The target was an HMA domain-containing protein from Cytophagales, possibly represented here by a single domain. Its binding site comprised a helical face, an adjoining loop residue and a strand.

Target sequence: METLNFKTNLRSSEAILAVTQPLNAIDHIDGWNVDTDHPDRLLTVQTTDNRIAEQVKQAVAQAGYTAELVQPDA

Starting nanobody (VHH) sequence: EVQLVESGGGLVQPGGSLTLSCAASGSSFSNYILAWYRQAPGKKRELVAGIGSDGGTYYADSVKGRFTISRDNAKNSVYLQMNSLRAEDTAVYYCAVFTSYNYAEPHWGQGTLVTVSS

Predicted complex (target, then binder):
């Protein structure tokens, strides 16, 4: 089980709803949430397969938003 | 745990109207994102409409202008007003509640059947 974090522009309930269906279509996601109070609007994804980061970016982009993977451990 | 009870489904003629209701248990209803999904036979469950705690709404393109989602936080309820119904709207409609810590696993109701047939 691994955790991927993305910086996003998901600022509202409308944005979260727009990405929900494409994100939930991705296999190997065990859970996800968005901290809209965080300055970077962090999308946190729990996965058994960390190779899905590009699929997450593409799903968010198809909904009209952006996601950028945060590098592990700064 | 959130429990959801849908009602209002039934048989309606094309062009008709129907109002679906969903009552939720729990004390944090006003903080939830609420949605209606539907699943037609042989198809995947699809998002129809949603409404957030900030009042923001989302509609699938196939229902824009015909369906209206609303919420009543005092009654812990979400509604779907469906107008100008068509045969392709025939489906089991599900209420969904997204709590803030995991949007991959919303809480689902048991569903209510809407049949649009002449």

Residues were numbered sequentially along each chain, not by an antibody scheme. On the target, the site included Ser12 in the loop, helical residues between Ser13 and Asn24, and the strand from Asp30 to Val34. The binder's CDR1, CDR2 and framework residue Leu47 met the helical face, while CDR3 reached both that face and the strand. All structures and changes in binding described here were predicted, and none was measured. Each mutant was compared with its parent, the best design up to that point.

The double mutant I33Y/A104Y ranked lower than the starting design. In CDR1, Tyr33 retained the isoleucine's contacts with target Ser13, Ile16 and Leu17 and added a hydrogen bond to Ser13. In CDR3, Ala104 had touched target Gly31, whereas Tyr104 also reached Asn24, Ile29, Asp30 and Trp32. Binder Tyr101, however, lost its backbone hydrogen bond to target Asn33. The wider contact may have come at the expense of the fit along the strand, but neither substitution was tested alone.

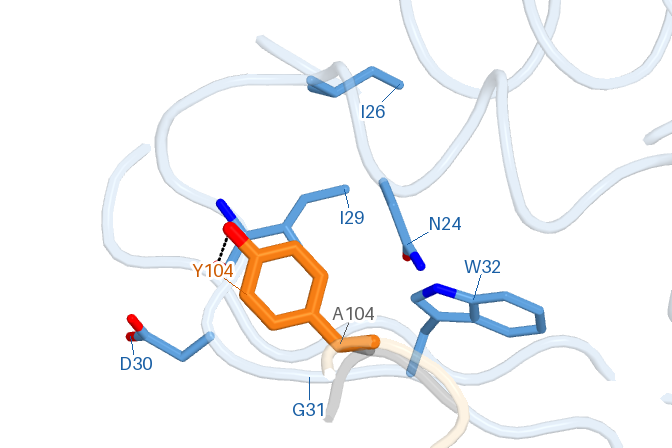
A104Y beside target Asn24 and Ile29 to Trp32, with the old side chain in gray, the new one in orange and target residues in blue. The close-ups each come from a single predicted structure, whose polar contacts are dashed; the text counts only contacts that most of the models share.

D54R, in CDR2, was predicted to weaken binding. Asp54 had formed hydrogen bonds with both the side chain and the backbone of target Ser13, and arginine made no lasting contact. A short carboxylate can accept hydrogen bonds near the start of a helix, a role for which a long, positively charged donor was probably unsuited.

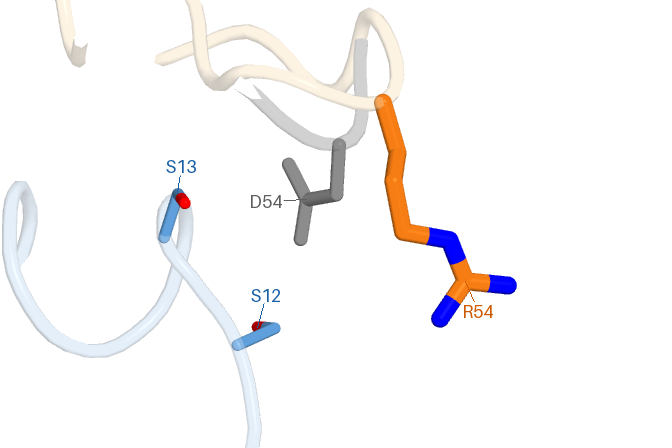
D54R with target Ser12 and Ser13.

The CDR3 mutant Y103E ranked far lower. Tyr103 had rested against target Ile16, Trp32 and Asn33, with its backbone hydrogen-bonded to Asn24 and to the backbone of Trp32. The glutamate mutant could not be placed reliably on the target, plausibly because a charge had replaced an aromatic ring on a partly nonpolar surface.

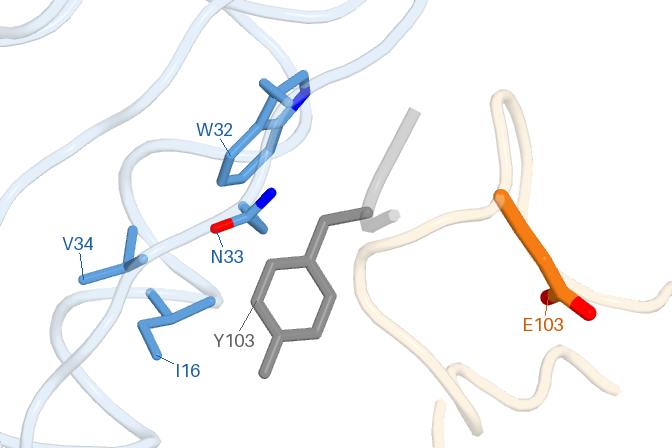
Y103E laid onto the parent's pose, with target Ile16, Trp32, Asn33 and Val34.

P106L, also in CDR3, ranked higher and became the parent. Proline had made no consistent target contact, and leucine only grazed target Asn24. Binder Asp54 gained packing against target Ser13 as Ile33 lost it, and binder Ala104 no longer lay against target Gly31. Removing proline's backbone constraint may have let the loop settle differently.

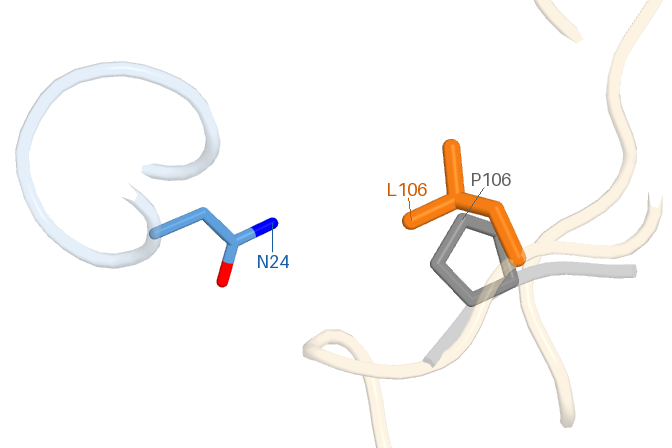
P106L with target Asn24.

Y32N, in CDR1, was predicted to strengthen binding and was carried forward with P106L. Neither side chain engaged the target steadily. Elsewhere, binder Asn102 gained a hydrogen bond to the backbone of target Asp30, and binder Asp54 lost its recent packing against target Ser13, suggesting that the benefit was indirect.

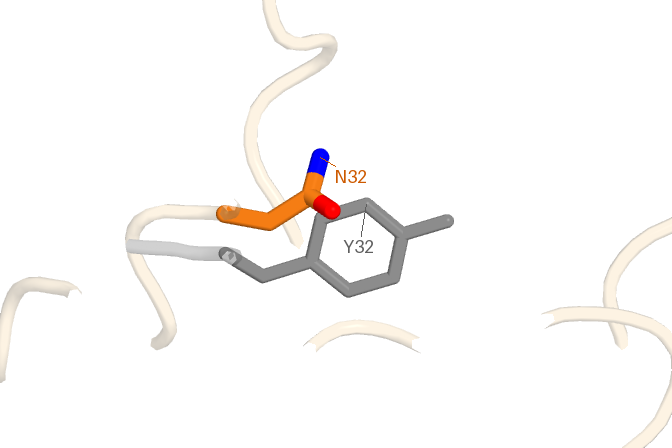
Y32N, with no target residue near enough to draw.

Combining G52H and Y58M in CDR2 was expected to hurt binding severely. In the parent, Gly52 lay just within reach of target Ser13, and Tyr58 covered target Leu17 and Ala18. The mutant had no dependable bound arrangement. Crowding by histidine or loss of the tyrosine ring could have been responsible, and the pair did not distinguish them.

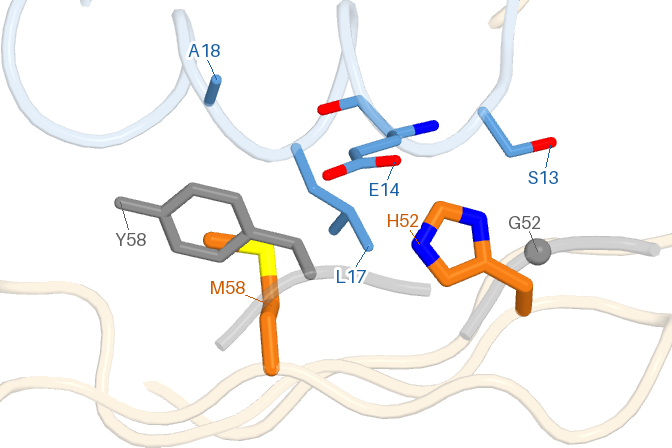
G52H and Y58M with target Ser13, Glu14, Leu17 and Ala18.

Y58R ranked below the parent. Arginine still lay against target Leu17 and Ala18, but binder Leu47 lost both its packing and its backbone hydrogen bond with target Gln21. A flexible, charged side chain perhaps seated the binder on this nonpolar patch less well than a flat ring.

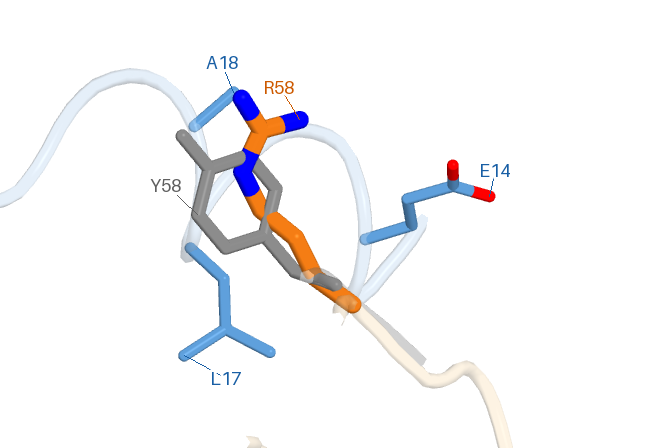
Y58R with target Glu14, Leu17 and Ala18.

A large loss of binding was predicted for I33D. The parent's Ile33 nestled against target Ile16 and Leu17, whereas the mutant's position on the target was uncertain. Burying a carboxylate against these hydrocarbon side chains would probably be costly.

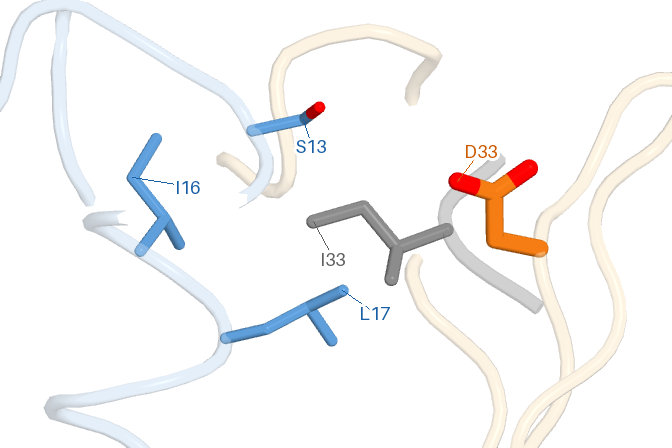
I33D with target Ser13, Ile16 and Leu17.

N102W, in CDR3, ranked far lower. Asn102 had touched target Gly31 and hydrogen-bonded to the backbones of Asp30 and Trp32. Tryptophan spread across target Gly31, Trp32, Asn33 and Gln46 but made neither bond. Although binder Ala104 regained contact with target Gly31, Leu47 lost its packing against target Gln21 and Tyr103 its bond to target Asn24. Broader contact apparently could not replace polar pairing with the strand.

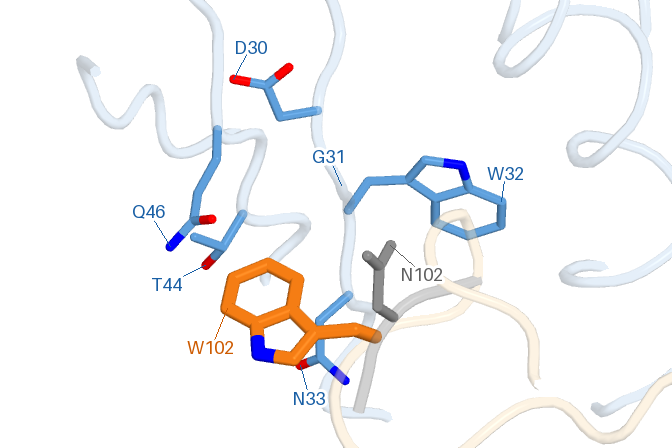
N102W with target Asp30 to Asn33, Thr44 and Gln46.

T57I together with S100P left the ranking essentially unchanged, and neither was retained. Position 57 in CDR2 only brushed target Glu14 with either side chain, and position 100 in CDR3 had no persistent target contact before or after. Binder Asp54 regained packing against target Ser13 without evident benefit.

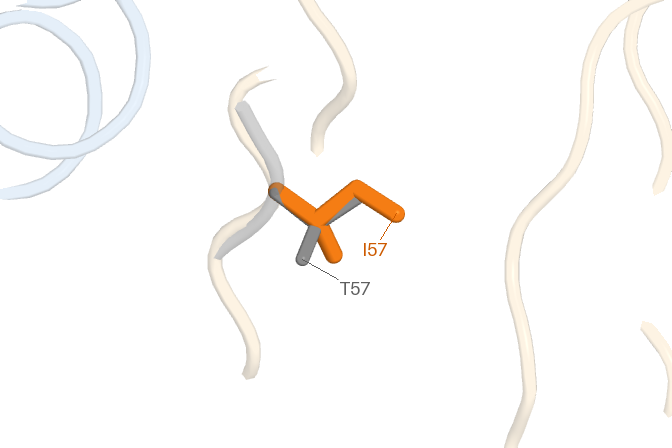
T57I, with no target residue close enough to be shown.

Y103D was predicted to weaken binding greatly. No reliable complex emerged once the tyrosine that met target Ile16, Trp32 and Asn33 was removed. Like glutamate, aspartate offered a charge where a broad ring seemed to be needed.

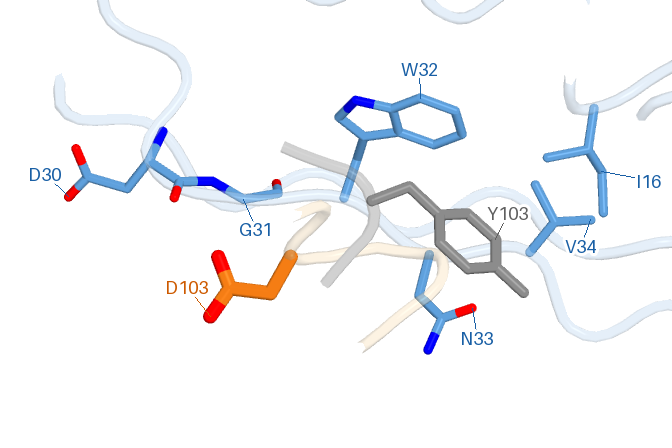
Y103D laid onto the parent's pose, with target Ile16 and Asp30 to Val34.

The pair F29I and T99D was expected to help binding, and both substitutions joined the parent. Neither binder position, 29 in CDR1 or 99 in CDR3, held a steady target contact before or after. The contacts did not explain the gain, and it could not be assigned to either substitution.

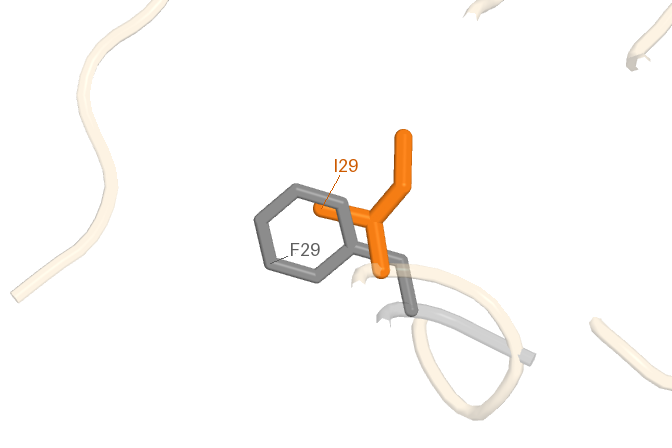
F29I in the binder, with no target residue within drawing range.

The N102Y/Y103L mutant ranked far below this new parent. Tyr102 lacked the asparagine's hydrogen bonds and only skimmed target Trp32 and Gln46. Leu103 kept the packing against target Ile16 and Trp32 and the backbone pairing with Trp32, but lost the contacts with Asn33 and Asn24. A backbone hydrogen bond from binder Ser100 to target Asn33, present in this parent, also disappeared. Either substitution could have loosened the hold on the strand.

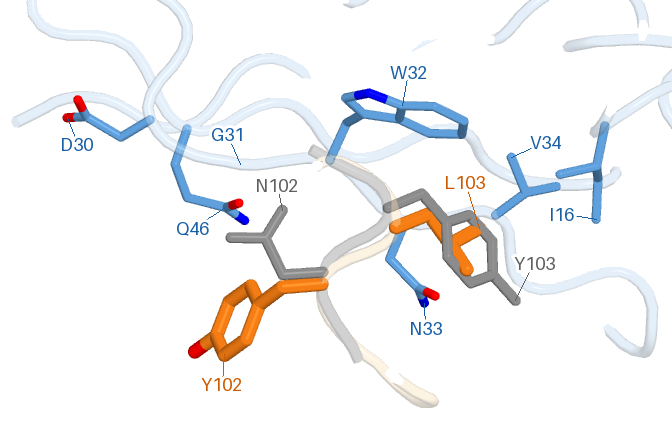
N102Y and Y103L with target Ile16, Asp30 to Val34 and Gln46.

Y103N was expected to hurt binding greatly. The tyrosine's contacts around target Ile16 and Trp32 gave way to an ill-defined complex. Because asparagine is neutral, charge alone seemed unlikely to explain the losses at this position.

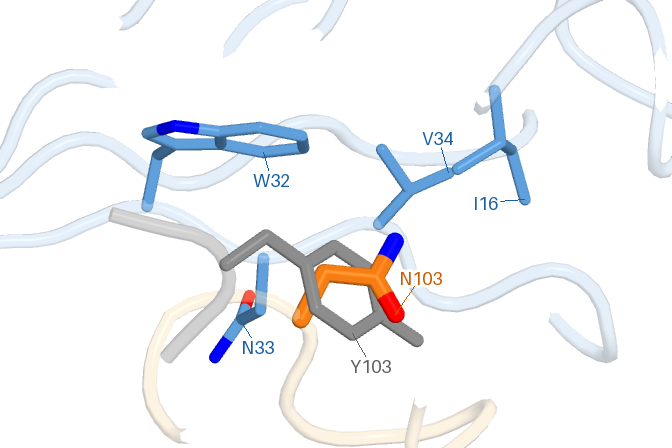
Y103N with target Ile16, Trp32, Asn33 and Val34.

With Y103T the ranking again fell sharply, and the binder could not be positioned with confidence. Threonine has a hydroxyl group, as tyrosine does, but was probably too short to span target Ile16, Trp32 and Asn33.

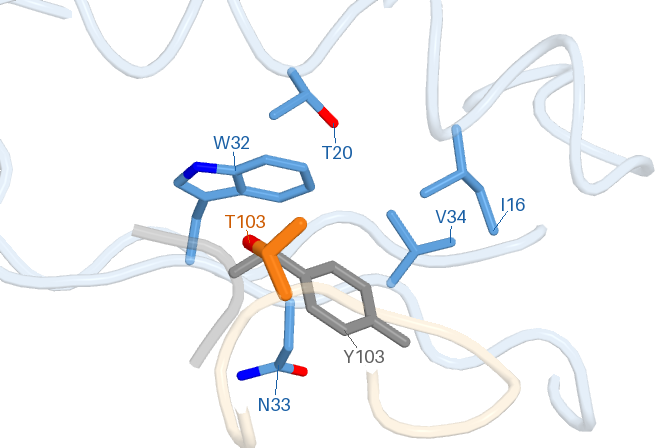
Y103T with target Ile16, Thr20 and Trp32 to Val34.

I51V, in CDR2, made no appreciable difference to predicted binding and was not kept. Both side chains made only glancing contact with target Leu17, so the loss of one carbon presumably altered little at the interface.

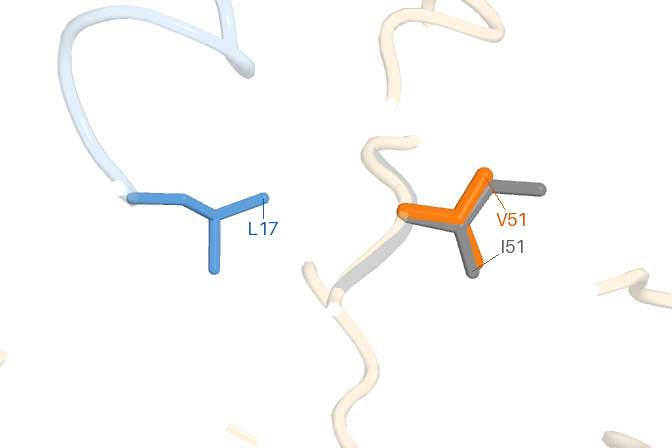
I51V with target Leu17.

The CDR3 mutant F98I ranked about level with the parent, which was retained. Phe98 had pressed against target Leu17 and Thr20, whereas isoleucine scarcely reached them, and binder Tyr103 lost its backbone hydrogen bond to target Asn24. These contacts appeared dispensable in this setting.

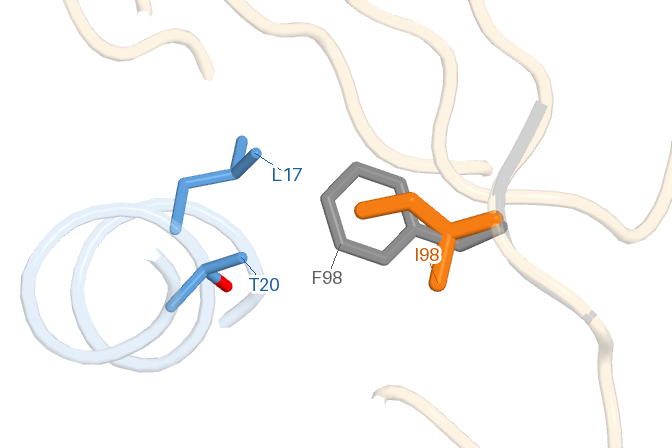
F98I with target Leu17 and Thr20.

Much weaker binding was predicted for Y103G, for which no trustworthy placement was obtained. Glycine could in principle make the same backbone hydrogen bonds, but it added flexibility and left no side chain to cover target Ile16, Trp32 and Asn33.

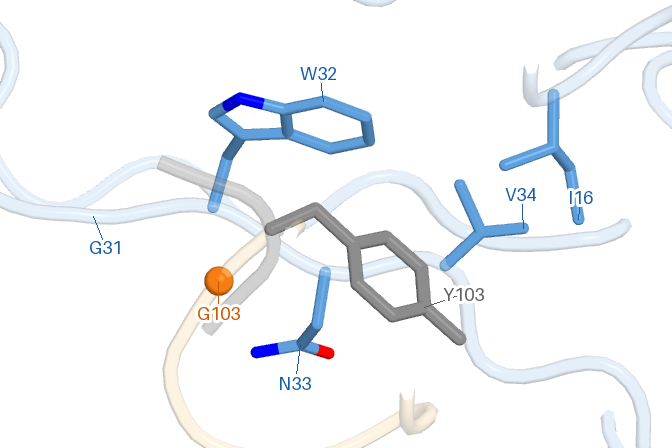
Y103G laid onto the parent's pose, with target Ile16 and Gly31 to Val34.

G52Q ranked far lower than the parent. Glutamine leaned against target Ser13, which glycine had hardly touched, but binder Asp54 lost its hydrogen bond to that residue's backbone. Binder Ile33 also parted from target Ile16, and binder Phe98 from target Leu17. The added bulk may have wedged the binder away from the helix, which would also fit the earlier mutant containing G52H.

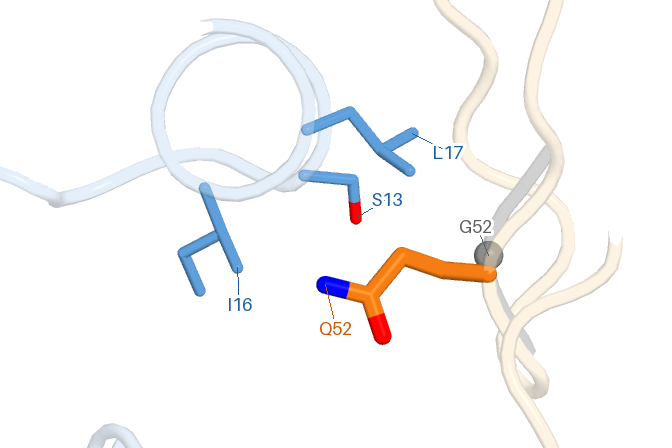
G52Q with target Ser13, Ile16 and Leu17.

The best design of the series carried F29I, Y32N, T99D and P106L. It ranked far higher than the start, and its interface was predicted with confidence.

Final sequence: EVQLVESGGGLVQPGGSLTLSCAASGSSISNNILAWYRQAPGKKRELVAGIGSDGGTYYADSVKGRFTISRDNAKNSVYLQMNSLRAEDTAVYYCAVFDSYNYAELHWGQGTLVTVSS

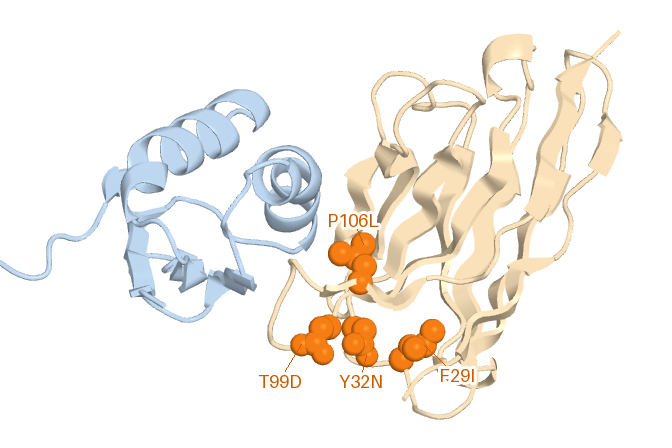
The final complex, with the target in pale blue, the binder in pale orange and the side chains that differ from the start as orange spheres.

Overall, the predictions favored a binder that paired with the target's strand through hydrogen bonds while covering the nonpolar part of its helical face. At the strand, they favored the ring of binder Tyr103 against target Ile16, Trp32 and Asn33, and the small amide of Asn102 bonded to the target backbone, supported by the backbones of binder Ser100 and Tyr101. At the helix, they favored a hydrophobic Ile33 and an aromatic Tyr58 around target Leu17, a short acceptor such as Asp54 at target Ser13, and glycine at binder position 52. Framework Leu47 met target Gln21 but was never varied, and binder position 98 accepted either phenylalanine or isoleucine.

The predictions disfavored small or acidic residues at binder position 103, large aromatics at 102, bulk at 52, aspartate at 33, and arginine at 54 or 58. The substitutions in the higher-ranking mutants all lay at CDR1 and CDR3 positions with little or no target contact, so the favored pattern was to preserve the main contact residues and vary the loop positions around them.